Student: What is the target, and where does the binder sit?

Tutor: It is a bacterial FCD domain protein. The site is a largely hydrophobic surface of helices and loops, with some charged residues.

Student: Here is the target: MNSTSDNEKSLPEKLSDDIVSYILNNHLKPNDKLPNESILAEKMGAGRSSIREAMKLLASRNIVTIRQGSGTYVASSPGVINDPLGFTFIENKQKLAEDLLAVRFLLEPSIAGMAAANASEQDIEKISELCKEVEELLLSGKNHTEKDIEFHTAIAMSSKNLVVPRLIPVINSSIPLFIQLTNSNLIQETIETHVDITEAIRNHDVIGAKDAMYLHLVYNRKRIFH

And the starting binder, an 83-residue minibinder: GIDVTAALVDIMIEVVDEMLDEYGVDATDYDYDNLLIMLGFAALQAIAANHFDPGIDPEELLEDFREDAREILEEAVEELANR

A model of the two together, with the target as the first chain:
């Protein structure tokens, strides 16, 4: 069932387009809840199983998020694929983390500098809240992976560069790898560099943001190699 | 062996240096950062390819990346020339 044109789309593909149109026409925002499958099936004149398959297609494209036992929601960053280069399937996680870190050293300081130049007051407040949440999780010994990803994502989105959102999932794929691969504990250094990055962005200090992000990556490298 | 990732990073730096050498007076810090971001995405694609195909020829992969990087540089230079 591999149609290459709109006229040859499968029923689930046609329904996924209809669901996107519903989201747009009803002005649903990120994290808003969609009607359940029964309601959508009635509205679109289709079977529930076809709606379910359409929802799976939309979830694979990160347009919606299916939350078990709760329903389906508009994705928080619609259209951004979580693993666009397939890093999940790479077996040598140590080598992957090292390779990603080498590129991160060139890219992430520049992204932080762009965030310092371009962040709105709302962006700065979001980054600051996430910085504090990651600190609280680190000090309490709780899993900080999801909030660390949100922190880096908020910085990247604050850059206002149109290409950077495509890089976010790729760069963020390395964060769980570093947490998983190291037993080295640089908690204080991580908190300090997160604070330094956040304050540099708050002050629109481009050079300070680049320097603080670079130092943060130095500590990540230390976690990998001892 | 060839450290493919280190070579990719070296090529990225070389391409940024070429822009500076030819167009440094006209380019802003943002222009260099944007070039670096575009090169970085291409480099990440090459890293993925290298990990998925253990039989890949590293010299061919690096040469393909050099061609991609030159196209990216040429587009950036054309934008500067049109200012």
């Amino acid at each position: 069932m591999n149609s290459t044109s709109d006229n040859e789309k499968s029923l689930p593909e046609k329904l996924s387009d209809d669901i996107v149109s519903y989201i747009l026409n009803n002005h649903l925002k990120p994290n808003d809840k969609l009607p359940n499958e029964s309601i959508l099936a009635e509205k679109m004149g289709a079977g529930r199983s076809s709606i379910r398959e359409a929802m799976k297609l939309l979830a694979s494209r990160n347009i919606v998020t299916i939350r078990q036992g709760s329903g389906t929601y508009v994705a928080s960053s619609p259209g951004v694929i979580n693993d666009p280069l397939g890093f999940t399937f790479i077996e040598n996680k140590q080598k992957l983390a090292e390779d990603l870190l080498a590129v991160r050293f060139l890219l992430e300081p520049s992204i932080a500098g762009m965030a310092a130049a371009n962040a709105s007051e709302q962006d700065i407040e979001k980054i600051s809240e996430l910085c504090k949440e990651v600190e609280e999780l680190l000090l309490s010994g709780k899993n900080h992976t999801e909030k660390d990803i949100e922190f880096h994502t908020a910085i990247a989105m604050s850059s206002k560069n149109l290409v950077v959102p495509r890089l976010i999932p790729v760069i963020n794929s390395s964060i769980p790898l570093f947490i998983q691969l190291t037993n080295s504990n640089l908690i204080q250094e991580t908190i300090e560099t997160h604070v330094d990055i956040t304050e540099a962005i708050r002050n629109h200090d481009v050079i300070g943001a680049k320097d603080a992000m670079y130092l943060h990556l130095v500590y990540n490298r230390k976690r990998i190699f001892h | 062996g060839i450290d493919v990732t280190a070579a990719l990073v070296d090529i990225m730096i070389e391409v940024v240096d070429e822009m500076l050498d030819e167009y440094g007076v006209d380019a802003t810090d943002y222009d260099y950062d944007n070039l670096l971001i575009m090169l970085g995405f291409a480099a990440l694609q090459a890293i993925a390819a290298n990990h998925f195909d253990p039989g890949i020829d590293p010299e061919e992969l690096l040469e393909d990346f050099r061609e991609d990087a030159r196209e990216i540089l040429e587009e950036a230079v054309e934008e500067l020339a049109n200012r």

Tutor: The binder meets the site with its first two helices. All structures and binding effects we discuss are computed, not measured.

Student: What is the expected affinity change with leucine in place of the binder's Ile13 and phenylalanine in place of Leu44?

Tutor: A large increase, so this candidate becomes the parent. In helix 2, Leu44 touches the target's Val103 and Val170; phenylalanine also reaches Leu100, Arg104, Leu107 and Leu167. Leu13 only grazes the target's Leu106. Filling a hydrophobic pocket probably matters more, though neither mutation appears alone.

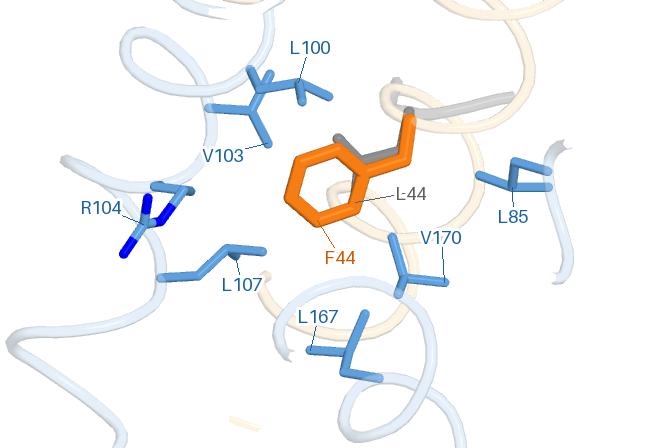
Phenylalanine (orange) in place of Leu44 (gray), with target residues including Val103, Leu107 and Val170 (blue). Dashes in these pictures mark polar contacts in a single prediction; the description keeps to bonds found in a majority of the models.

Student: Would glutamine in place of Met12, leucine in place of Phe41 and methionine in place of Phe44 likely compromise the binder's hold?

Tutor: Yes, the predicted hold is far weaker. Gln12 keeps the target's Leu106, but Leu41 loses Arg166 and Val170, and Met44 loses Arg104, Leu107 and Leu167. A slender chain presumably fills the pocket less well than a ring.

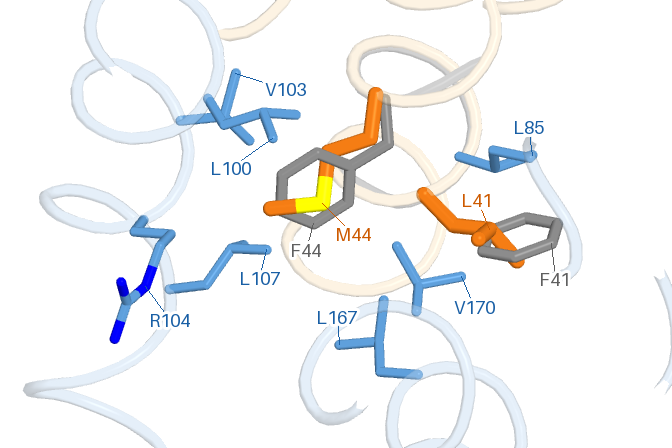
Methionine in place of Phe44 and leucine in place of Phe41, near the target's Val103, Leu167 and Val170.

Student: Do valine in place of Thr5, glutamine in place of Asn34 and isoleucine in place of Phe52 cost us any binding?

Tutor: No, predicted binding holds about level, and the parent stays. Val5 still touches the target's Asp99 without threonine's hydrogen bond. Gln34 gains firmer contact with Val163, while Ile52 keeps only Ile90. Gains and losses may cancel.

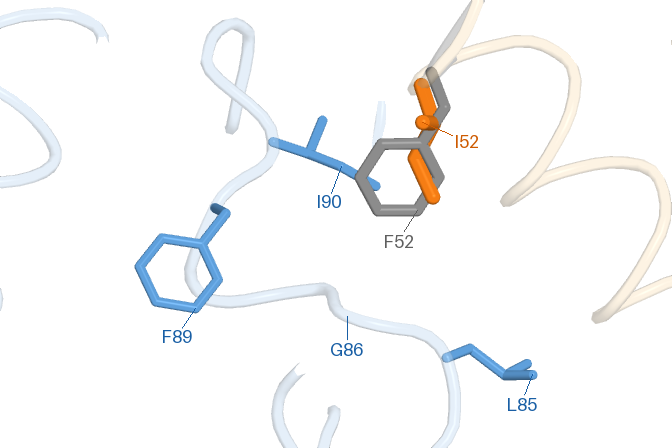
Isoleucine in place of Phe52, beside the target's Gly86, Phe89 and Ile90.

Student: How should affinity change with histidine in place of Thr5 and valine in place of Gln45?

Tutor: It is expected to fall sharply, with no reliable bound arrangement. In the parent, Thr5 hydrogen-bonds to the target's Asp99 and Gln45 brushes Leu85. Histidine might crowd Asp99, and valine suits helices poorly, but the cause is unresolved.

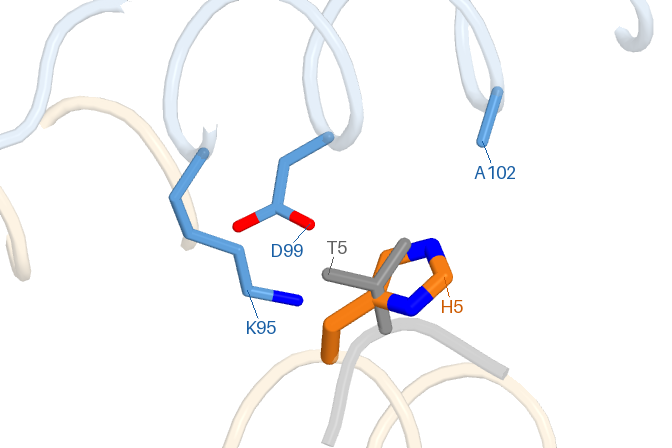
Histidine in place of Thr5, near the target's Lys95, Asp99 and Ala102.

Student: Would histidine in place of Gln45 and methionine in place of Phe52 loosen the hold?

Tutor: Unlikely; it is predicted to stay about the same, so we keep the parent. His45 rests more fully against the target's Leu85, while Met52 retains Ile90 but loses Gly86 and Phe89. This loop region seems tolerant.

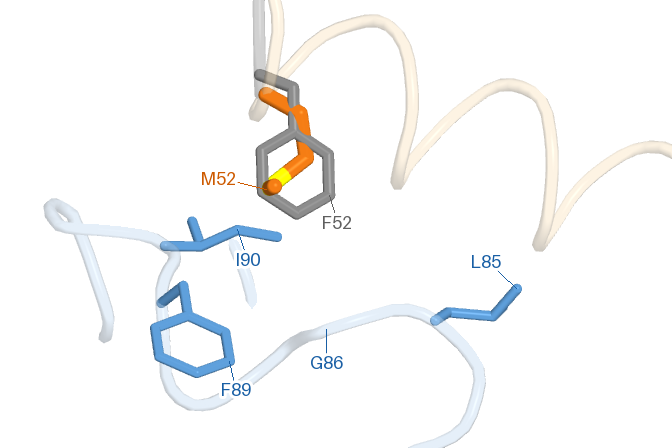
Methionine in place of Phe52, beside the target's Gly86, Phe89 and Ile90.

Student: Is there a cost to arginine in place of Gly40 and valine in place of Ile47?

Tutor: Yes, a heavy predicted loss, and the binder's placement becomes uncertain. Gly40 lies close to the target's Val103 and Leu107, probably leaving little room for a long, charged chain. Shortening Ile47, which touches Asp99, may contribute.

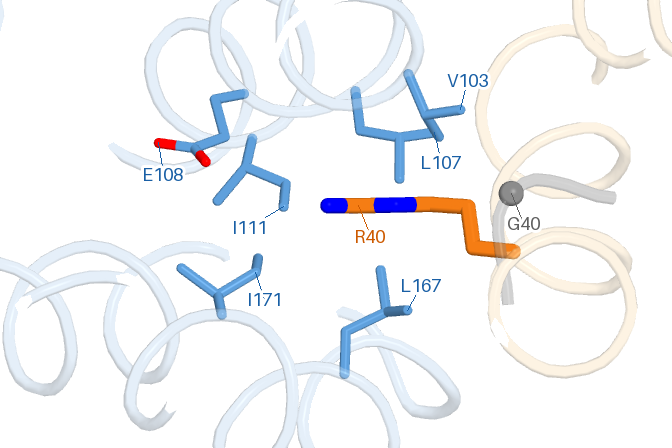
Arginine in place of Gly40, overlaid on the parent's pose near the target's Val103 and Leu107.

Student: What is the expected affinity change with leucine in place of Phe41 and histidine in place of Phe52?

Tutor: An increase, making this the parent. His52 keeps the target's Gly86 and Ile90 and adds hydrogen bonds to the backbone of Leu85 and Gly86, which phenylalanine cannot make. Leu41 keeps Arg166 and Leu167 but loses Val170. The new bonds plausibly explain the gain. Since leucine is tolerated here, its earlier companions look more responsible for that candidate's decline.

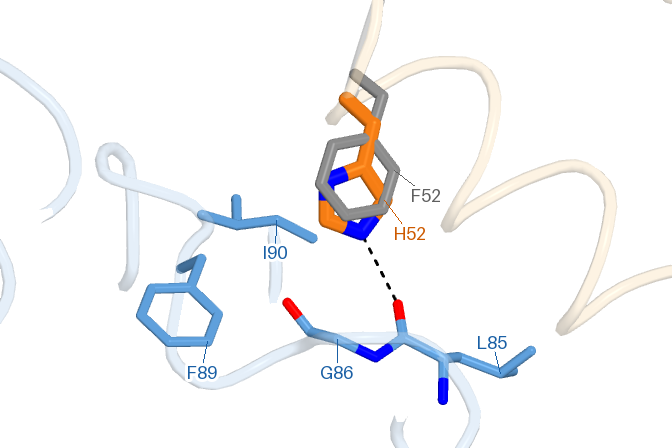
Histidine in place of Phe52, beside the target's Leu85, Gly86 and Ile90.

Student: Would isoleucine in place of Ala49 and arginine in place of Glu79 weaken the grip?

Tutor: Probably not; the modelled grip hardly changes, and the parent stays. Neither position, in helices 2 and 3 respectively, steadily touches the target before or after.

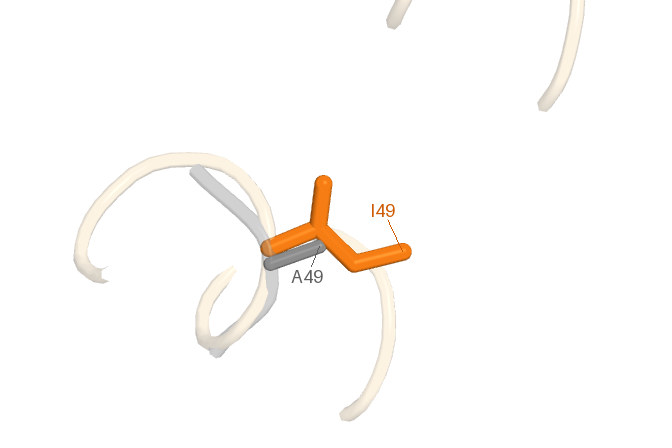
Isoleucine in place of Ala49, with no target residue close enough to draw.

Student: Do we lose binding with tyrosine in place of Ile37 and valine in place of His51?

Tutor: Yes, predicted binding drops steeply, leaving no trustworthy pose. Ile37 nestles among the target's Met114, Val163, Val164 and Leu167, where tyrosine may be too bulky. Valine also cannot reproduce His51's hydrogen bond to Asp99. Either could be responsible.

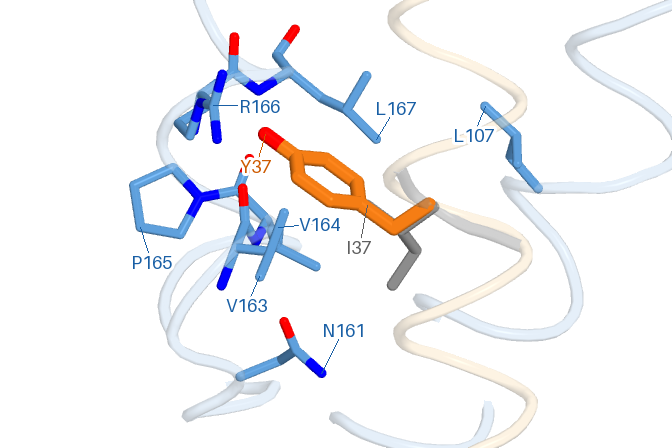
Tyrosine in place of Ile37, overlaid on the parent's pose near the target's Val163, Val164 and Leu167.

Student: What happens to affinity with lysine in place of Val9, proline in place of Val16 and isoleucine in place of Leu36?

Tutor: It is expected to rise, and this candidate becomes the parent. Lys9 touches the target's Ala102 and Leu106 as valine does, position 16 stays off the interface, and Ile36 eases away from Leu106 and Leu107. The binder's Asp33 gains a hydrogen bond to Ser110, but other contacts come and go. They don't clearly explain the gain, especially as proline usually disrupts helices.

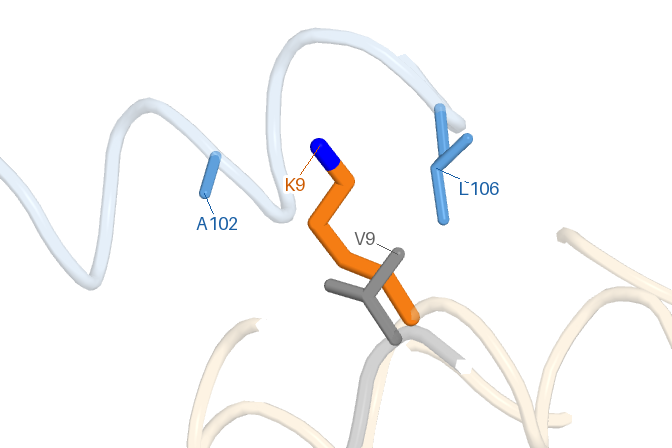
Lysine in place of Val9, beside the target's Ala102 and Leu106.

Student: Would asparagine in place of Ile37, methionine in place of Gln45 and phenylalanine in place of Ile47 compromise the hold?

Tutor: Very likely; the predicted hold is much poorer, with no dependable pose. Asparagine brings a polar group where Ile37 meets the target's Ile111, Met114 and Val163. Phe47 might crowd Asp99 and Val103, and Met45 alters the contact with Leu85. We cannot separate these effects.

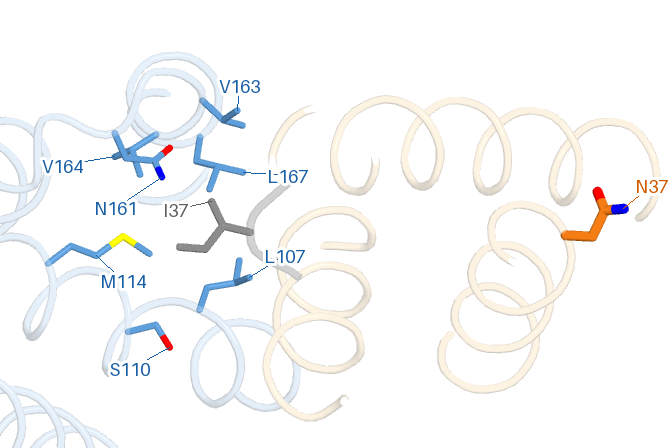
Asparagine in place of Ile37, overlaid on the parent's pose near the target's Met114 and Val163.

Student: Do phenylalanine in place of Thr5 and arginine in place of His51 cost us anything?

Tutor: Yes, a great deal of predicted binding. Both hydrogen bonds to the target's Asp99 disappear. Phe5 still touches it, but Arg51 leaves Ile90, Lys95 and Leu96 and only skims Leu85 and Gly86. Histidine's fit apparently matters more than a charge opposite to aspartate's.

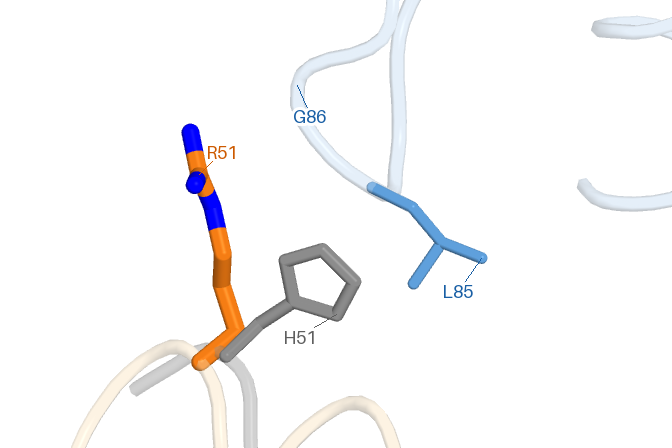
Arginine in place of His51 near the target's Leu85 and Gly86, with the parent overlaid on the new pose.

Student: What affinity change is expected from tryptophan in place of Thr5 and phenylalanine in place of Tyr30?

Tutor: A large decrease. Trp5 trades the target's Asp99 for Ala102, Val103 and Leu106, while the binder's Lys9 and Met12 lose contacts with those residues, suggesting that the ring displaces helix 1. Phe30 also loses tyrosine's contact with the target's Met114.

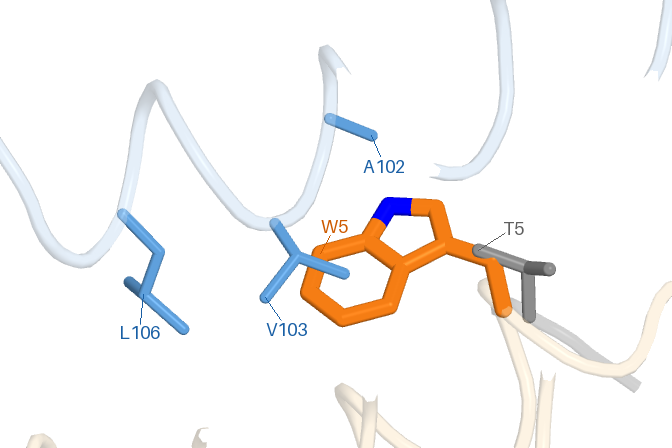
Tryptophan in place of Thr5 near the target's Ala102, Val103 and Leu106, with the parent overlaid on the new pose.

Student: Would valine in place of Ile37 and serine in place of Ile47 loosen the binder?

Tutor: Yes, severely in the prediction, and its position becomes unclear. Both mutations shrink helix 2 side chains, probably thinning the packing against the target's Ile111, Met114 and Val163 at position 37, and Asp99 and Val103 at position 47.

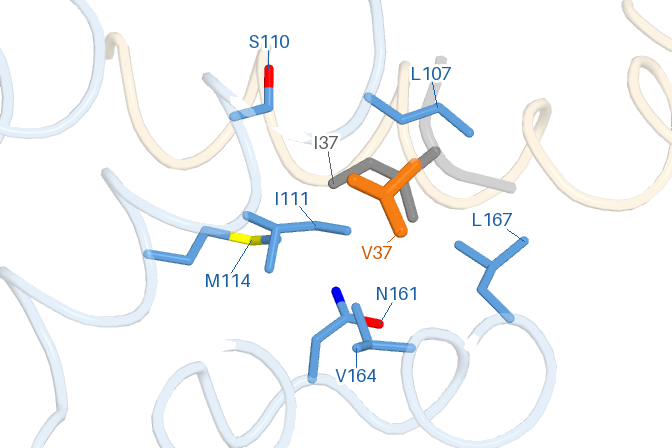
Valine in place of Ile37, near the target's Ile111, Met114 and Val164.

Student: Is binding lost with alanine in place of Ile37 and leucine in place of Phe44?

Tutor: Yes, the computed loss is large. Ala37 gives up isoleucine's packing and only grazes the target's Leu107, Val163 and Leu167. Leu44 retreats to Val103 and Val170, as in the starting binder. Both hydrophobic patches appear underfilled.

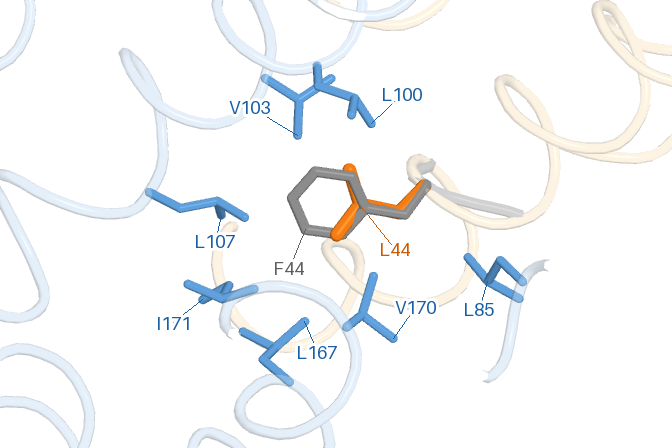
Leucine in place of Phe44, among the target's Leu100, Val103, Leu107 and Val170.

Student: Which design comes out best?

Tutor: The one carrying Lys9, Leu13, Pro16, Ile36, Leu41, Phe44 and His52. It has a confidently modelled interface and is predicted to bind far better than the start: GIDVTAALKDIMLEVPDEMLDEYGVDATDYDYDNLIIMLGLAAFQAIAANHHDPGIDPEELLEDFREDAREILEEAVEELANR

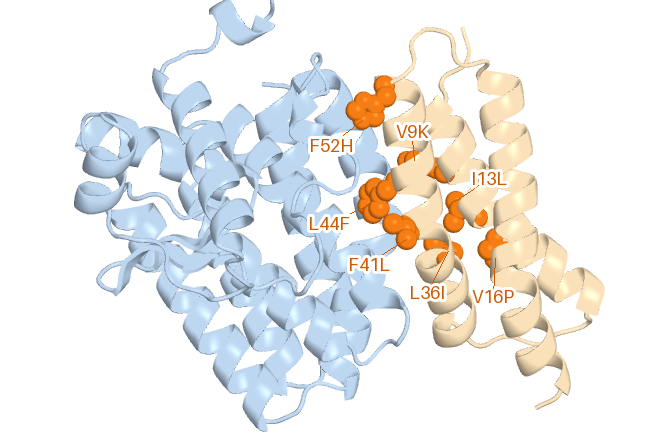
The final complex, with the target pale blue, the binder pale orange and side chains differing from the start as orange spheres.

Student: So what does this target want from a binder?

Tutor: The predictions favor a helix presenting phenylalanine at 44 to the pocket around the target's Val103, Leu107 and Val170, with isoleucines at 37 and 47 on either side. They favor histidine at 51 to hydrogen-bond with the target's Asp99, and at 52 to meet the loop backbone at Leu85. Binder position 5 seems to need a small side chain, and Asp33 supplies polar contacts with the target's Ser110 and Lys210.

They argue against rings at 5, arginine at 40, slimmer residues at 44, and replacing Ile37, Ile47 or His51. Because mutations always come in groups, each preference remains an inference.